Shaping a minibinder against an RCK N-terminal domain

A glutamine on the target's first helix offers a side-chain amide for hydrogen bonding, with a glutamate on one side and a stretch rich in alanine and leucine on the other. The target is an RCK N-terminal domain-containing protein from Nitrobacteraceae, possibly just one domain of it. Every structure and every statement about binding here comes from computation, with nothing measured.

Target sequence: MIVTEVQDQAIAARIALIVGADRFDQLFQAVRFDELDGDILYVYARDEDSAAEMEDEFALHISIVASKILDRQINVVLVLPRQLMKSDL

Starting binder, a three-helix design of 63 residues: MKKERRRRMRRELRKMSKKELRKLAEILEDVLRHAPEGGFSESILENTKDLLEMIREVLEEMQ

Predicted starting complex, target first:
């Protein structure tokens, strides 16, 4: 499924509360919670360093928040740099 | 929030059930309730308030 803009913004808002404004602005700037393919949530971060840190530190938080908002089971959160995002319009 | 983006988001909200919209509103209300202690950025606060307002407007239309 494609994550809608509404869902993306809601996930971001809840994550921002959990991690705090400074950490959110530092790490989640320009983030896109993009697609749920099976049980894998694809998340696109600003750059490679942000993606690695986000996946290492916040994958579980993201899975819990996104699972509630999407009403779907999420077992894997994969965070990639935005440069790898494949947009199908 | 940009006018075009707001239109897209309202269309998305109208496709959601009342139950889904109420659940989403509760999540956003909780965010706003705790935001002062988290030191939220103005843009996140404003975007969250705008989305919650849109959800409430859509729920009103569904009566």

The glutamine is Q9. The binder's first helix lies by the target's T4, E5, V6 and Q9, its second runs past A10 to L17, and a loop and its third helix cover A16, F24 and Q9. Each round alters the running best. Swaps always name binder residues, and the partners they touch belong to the target.

The first round is G38A+I44F+N47D. G38 has no steady partner, I44 rests on A16 and F24, and N47 leans on Q9 with a backbone hydrogen bond. Does this compromise binding? It doesn't; predicted binding strengthens, and these swaps carry forward. F44 covers A13 and A16, D47 keeps the hydrogen bond, A38 grazes A21, and the binder's F40 now reaches G20 and A21. Small target residues plausibly leave room for aromatic rings, though no single swap can take the credit.

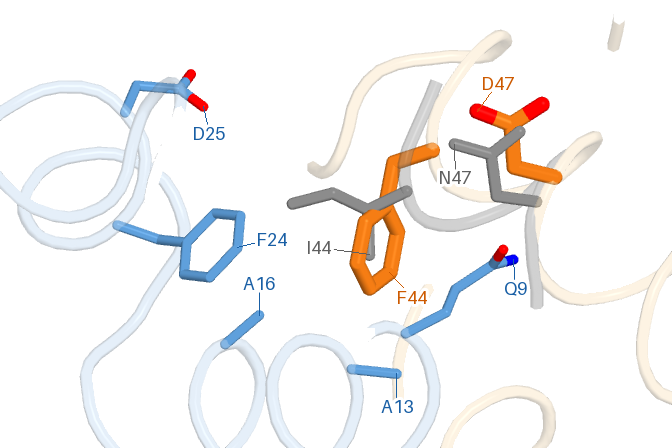
I44F and N47D near the target's Q9, A13, A16 and F24, with old side chains gray, new ones orange and target residues blue. The close-ups each come from a single predicted structure, whose polar contacts are dashed; the text follows the consensus of the predictions, so the two can differ.

In D30E+T48N, D30 starts out in a salt bridge with R14, while T48 brushes Q9 and A13. Keep or toss? Keep; modelled binding improves, and this becomes the running best. N48 hydrogen-bonds to Q9, and the binder's M9 settles against Q9 too. E30 loses the bridge and only skims L17. Pairing amide with amide may be the gain, but the swaps are not separated.

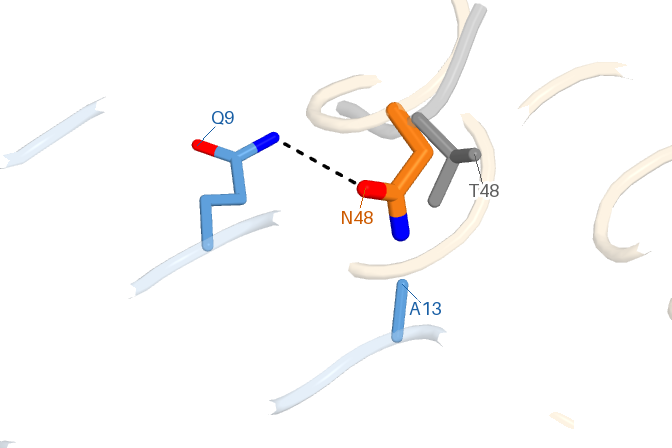
T48N beside the target's Q9 and A13.

R8A+L28G+L51E replaces an arginine bridged to E5, a leucine just reaching A13, and a leucine lying on V6 and Q9. Is binding damaged? It is, badly, in the prediction, and the swaps are dropped. No reliable bound arrangement emerges. A lost charge pair, a helix-loosening glycine and a carboxylate beside greasy V6 could each contribute.

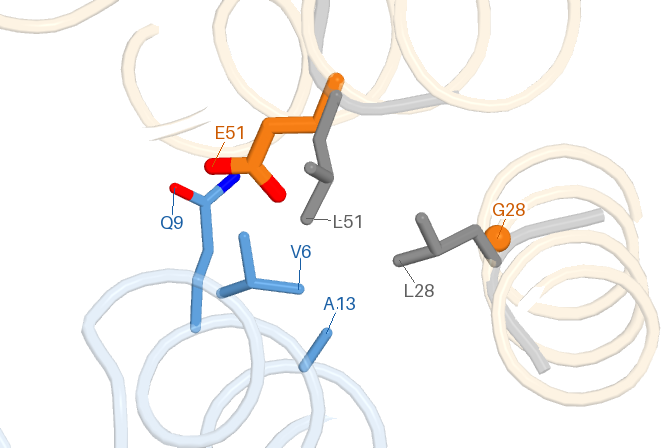
L51E and L28G laid onto the earlier design's pose, with the target's V6, Q9 and A13.

Next is E12Q+F40Y. E12 touches T4 and hydrogen-bonds to the backbone of E5 and V6, despite E5's like charge; F40 covers A16, G20 and A21. Where does the variant stand against the running best? Below it in predicted binding. Q12 keeps the backbone bonds, and Y40 keeps the packing while bonding to A16's backbone. The contacts don't explain the loss, though a neutral amide may hold backbone NH groups less firmly than a carboxylate.

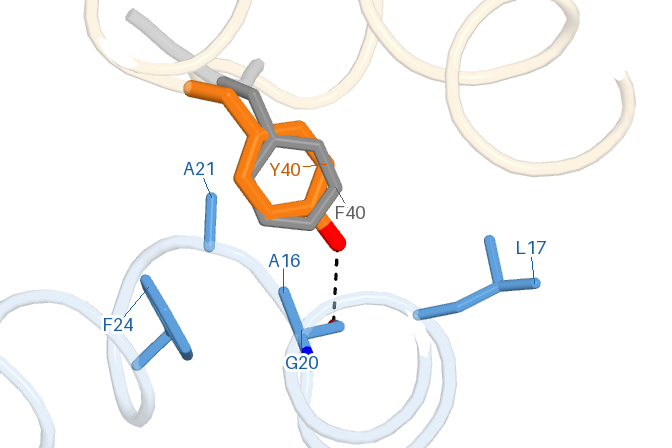
F40Y among the target's A16, L17, G20, A21 and F24.

L24I+F40Y pairs that tyrosine with a swap at L24, which lightly touches V6, A10 and I69. Is binding compromised? No, it is predicted to stay about the same, and the running best stays. I24 sits on A10, and Y40 bonds to A16's backbone but leaves G20. The binder's M16 and I27 gain V6 and A13 as its M9 loses Q9, so gains and losses may cancel.

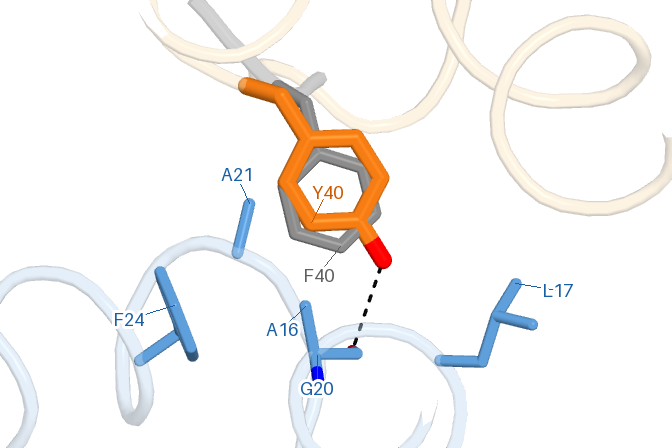
F40Y with the target's A16, L17, G20, A21 and F24.

E12K+L13I+N48L changes the glutamate that grips the E5 and V6 backbone, a leucine on V6, and the asparagine bonded to Q9. Worth keeping? No; computed binding worsens sharply, with no trustworthy placement on the target. Lysine cannot accept backbone hydrogen bonds and leucine cannot pair with an amide, so both polar anchors are probably gone.

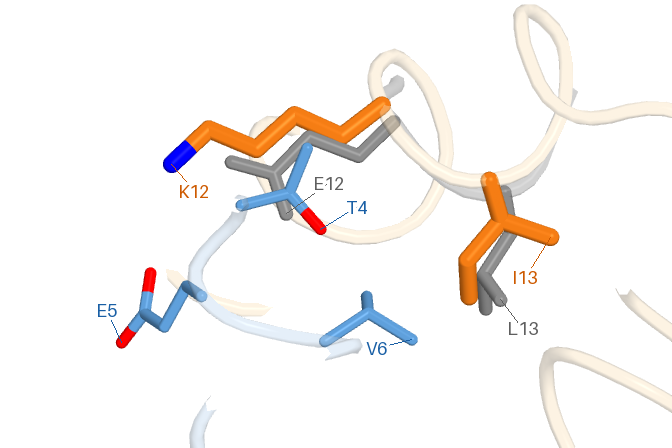
E12K and L13I near the target's T4, E5 and V6.

In R5K+F40Y, the outgoing arginine bridges to E5 and hydrogen-bonds to Q9, and the phenylalanine covers A16, G20 and A21. Does binding suffer? It does, in the model, so the pair is set aside. K5 merely rests on E5, while Y40 keeps the packing and adds its backbone bond. Arginine's broad tip may serve both partners better, but the tyrosine could share the blame.

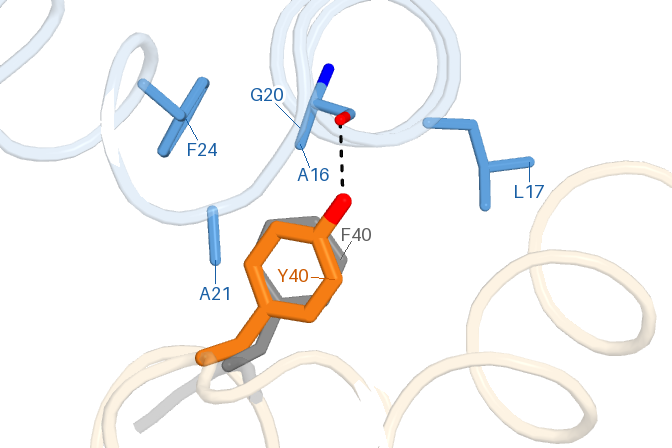
F40Y shown against the target's A16, L17, G20, A21 and F24.

K23M+N48H replaces a lysine bonded to K68's backbone and the asparagine bonded to Q9. How should it rank for binding? Far below the running best, by prediction. M23 lies on I69 without the bond. H48 presses on Q9 and A13 and bonds to Q9's backbone instead, while the binder's M9 loses Q9 and F44 loses A13. The ring may crowd its neighbours.

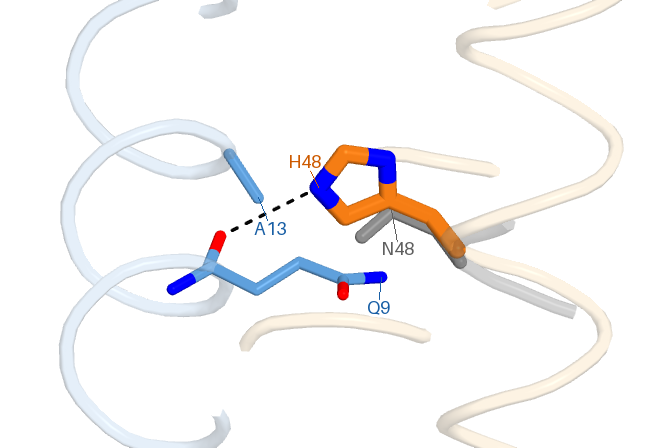
N48H beside the target's Q9 and A13.

E30R+A38I alters two light touches, E30 on L17 and A38 on A21. Does that compromise binding? Yes, predicted binding falls steeply. R30 packs against L17 but brings positive charge near R14, and I38 presses on G20 and A21. Repulsion, or a branched side chain at the helix's end, may outweigh the added contact.

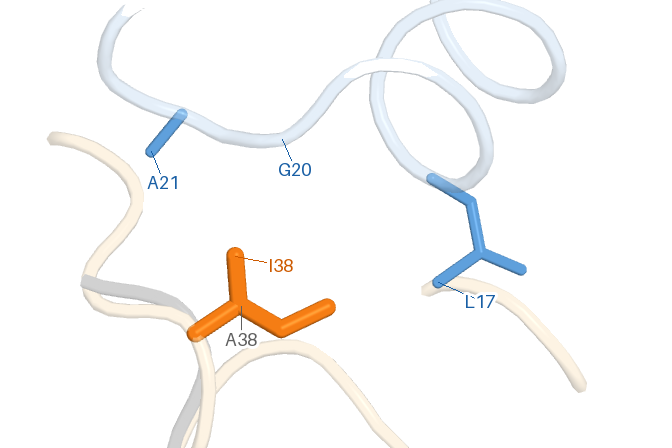
A38I near the target's L17, G20 and A21.

For I27A+G39V, I27 begins against R14 and I69, and G39, in the loop, grazes A21. Keep or toss? Toss; binding is expected to worsen. A27 retains only I69, and V39 still just grazes A21. The binder's K19, L24 and L28 find D71, Q7 and A10, but K23 loses K68, F40 loses G20, and F44 loses F24, a partner it has in the running best. A smaller side chain and a stiffer loop may shift the whole binder.

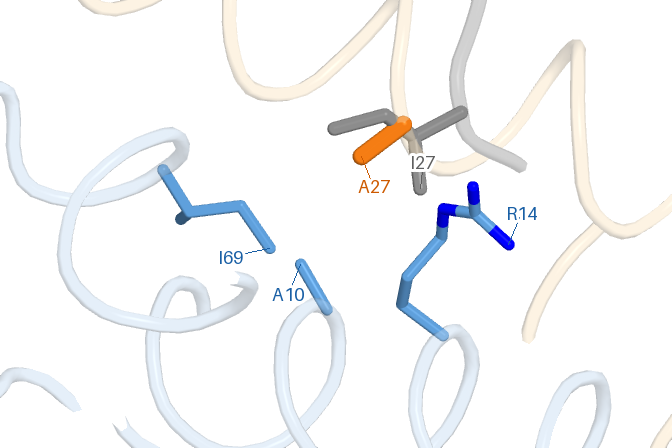
I27A with the target's A10, R14 and I69.

R8K+H34L+F40W changes the arginine bridged to E5, a histidine on L17, and the ring over A16, G20 and A21. Is there damage to binding? Yes, and the predicted damage is large. Yet K8 keeps the bridge, L34 keeps L17, and W40 trades G20 for L17. These contacts leave the drop unexplained, though tryptophan may be too bulky here.

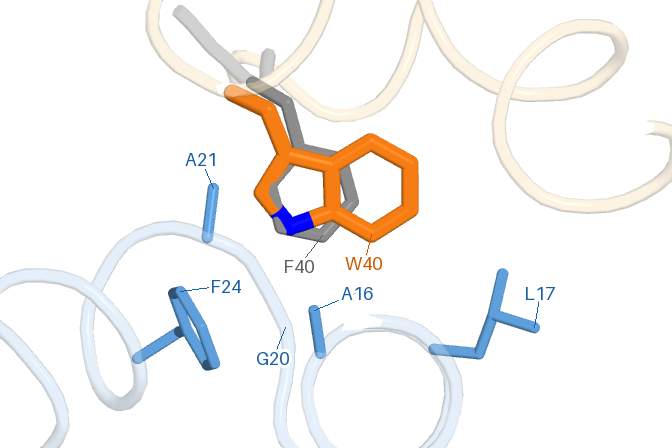
F40W among the target's A16, L17, G20, A21 and F24.

R5G+L28A+L51V shrinks the arginine holding E5 and Q9, the leucine near A13, and the leucine on V6 and Q9. Where does it place? Far beneath the running best in modelled binding. G5 hardly meets E5, A28 has no steady partner, and V51 reaches only Q9. The binder's M9 and N48 also let go of Q9, and F40 of G20. A new bridge from E30 to R14 and contact from I27 to A13 apparently cannot compensate.

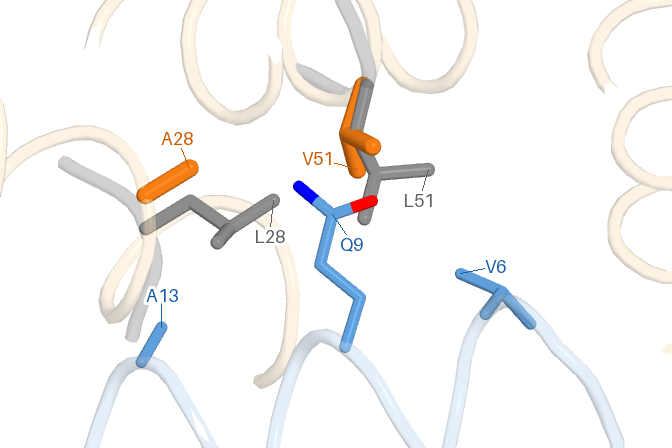
L51V and L28A near the target's V6, Q9 and A13.

R8E+E12N+L51V replaces a bridge to E5, the backbone grip on E5 and V6, and the leucine over V6 and Q9. Is binding compromised? Severely, the prediction says. E8 has no steady contact and N12 only touches T4, though V51 keeps both partners. The binder's R5 and M9 slip from Q9. Reversing a charge beside E5 and shortening residue 12 likely undermine the first helix's hold.

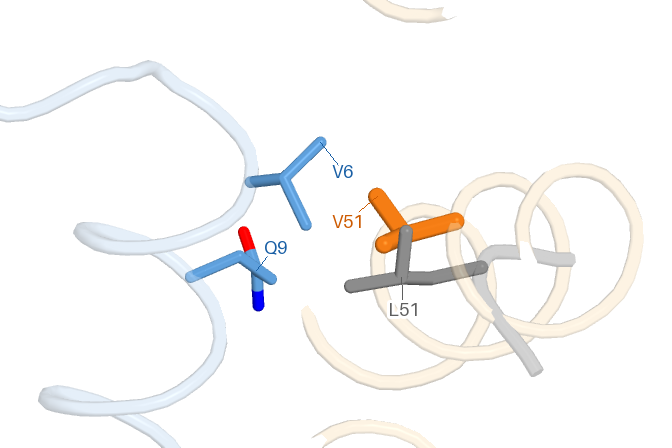
L51V beside the target's V6 and Q9.

In R5T+E12A+F44P, the old residues hold E5 and Q9, the backbone of E5 and V6, and the patch of A13, A16 and F24, respectively. One to keep? No; predicted binding is far worse, and no dependable complex appears. Both ends of the interface lose anchors, and proline may also distort the third helix.

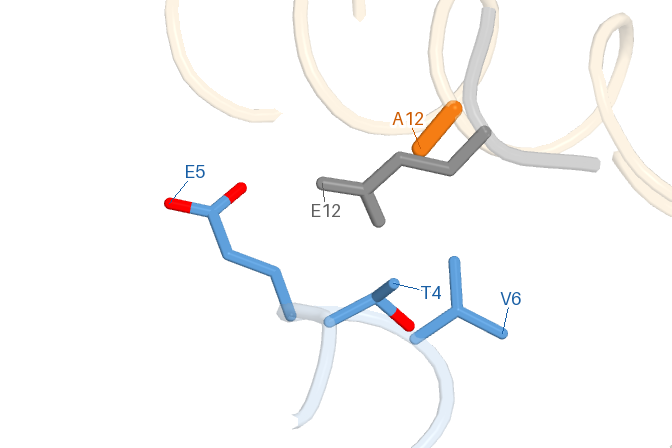
E12A near the target's T4, E5 and V6.

R5K+R6K+R10M changes the arginine on E5 and Q9 and two arginines with no steady partners. Does it hurt binding? It doesn't; computed binding is about level, and the running best is retained. K6 and M10 stay clear of the target, K5 only brushes E5 and Q9, and F40 loses G20. R5's bonds therefore look dispensable, at least in this combination.

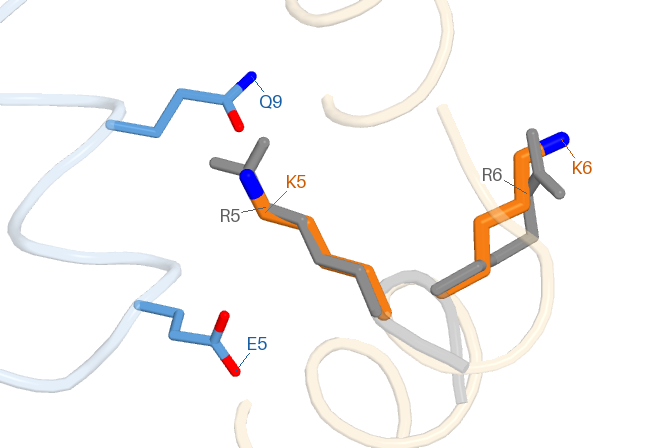
R5K and R6K with the target's E5 and Q9.

R8N+K23Q+F40A replaces the bridge to E5, the bond to K68's backbone, and the ring on A16, G20 and A21. How does it compare with the running best? It is predicted to bind far worse. N8 skims E5, Q23 has no steady partner, A40 just reaches A21, and R5 loses its bridge too. Weakening three separate footholds probably adds up.

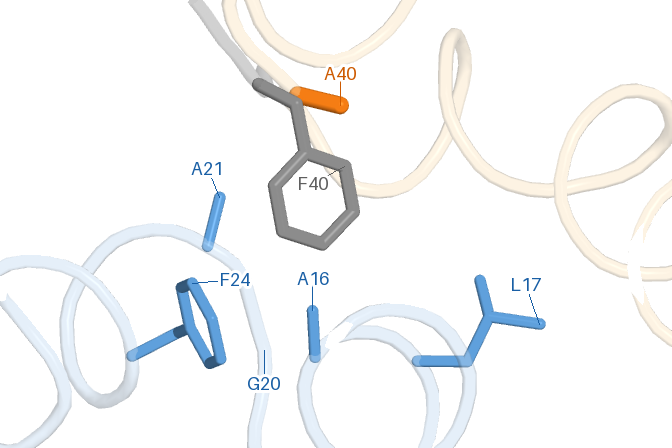
F40A among the target's A16, L17, G20, A21 and F24.

R8E+G39S+F40Y changes the same bridging arginine, the glycine grazing A21, and the neighbouring ring. Does binding stay intact? No, it drops heavily in the model. S39 bonds to D22, Y40 to A16's backbone and E12 to T4, but E8 finds no partner, the binder's R5 and M9 lose Q9, and K23 loses K68. Negative charge facing E5 is again a likely contributor.

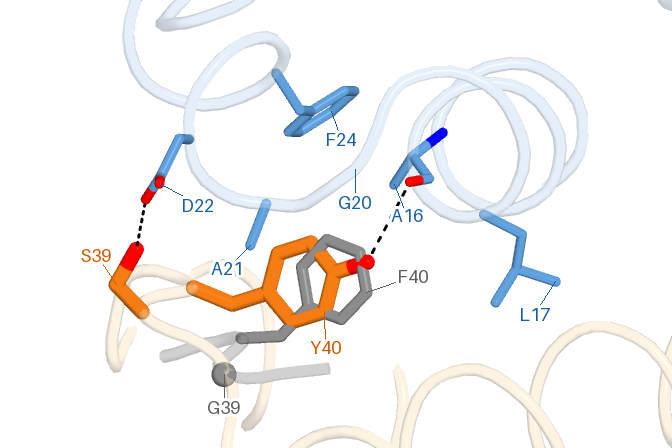
F40Y and G39S near the target's A16, L17, G20, A21, D22 and F24.

R5K+L28V+F40Y revisits the arginine on E5 and Q9, the leucine near A13, and the ring over A16, G20 and A21. Keep or toss? Toss; expected binding is much worse. K5 makes only glancing contact, V28 has no steady partner, and Y40 packs and bonds as before. N48 loses its bond to Q9, and L51 leaves V6. Since R5K+F40Y costs less without it, L28V seems to add harm, perhaps by unsettling how the binder's helices pack.

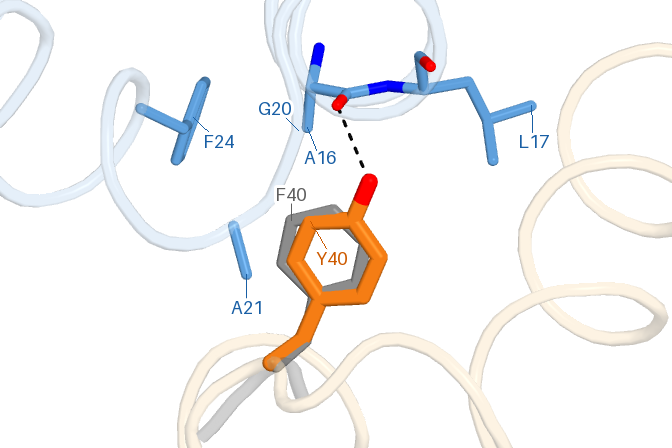
F40Y beside the target's A16, L17, G20, A21 and F24.

The best design overall comes from the second round and carries D30E+G38A+I44F+N47D+T48N. It is predicted to bind far better than the start, with a confidently modelled interface.

Final sequence: MKKERRRRMRRELRKMSKKELRKLAEILEEVLRHAPEAGFSESFLEDNKDLLEMIREVLEEMQ

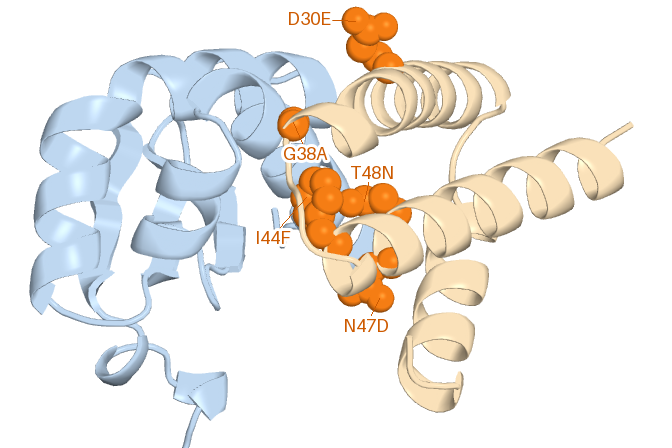
The whole final complex, with the target pale blue, the binder pale orange and side chains that differ from the start as orange spheres.

What does this target want? Because swaps always come in groups, each preference is an inference. At the acidic end, the predictions favor the binder's R8 facing E5 and its E12 gripping the backbone of E5 and V6. R5 adds bonds to E5 and Q9, though lysine there can be tolerated. Around the target's V6 and Q9, they favor the nonpolar M9, L13 and L51, with N48 and D47 hydrogen-bonding to Q9.

Farther along, they favor phenylalanines at binder positions 40 and 44 over the target's A13, A16, G20, A21 and F24. The binder's V31 and H34 cover L17, I27 lies on R14 and I69, and K23 bonds to K68's backbone. L28 seems worth preserving despite its slight contact with the target.

The predictions discourage negative charge at binder position 8, positive charge near the target's R14, smaller residues at 27, 28 or 51, and glycine or proline within the helices. Tyrosine at 40 adds a hydrogen bond yet never appears in an improved design, so an extra contact alone is no reason to expect tighter binding.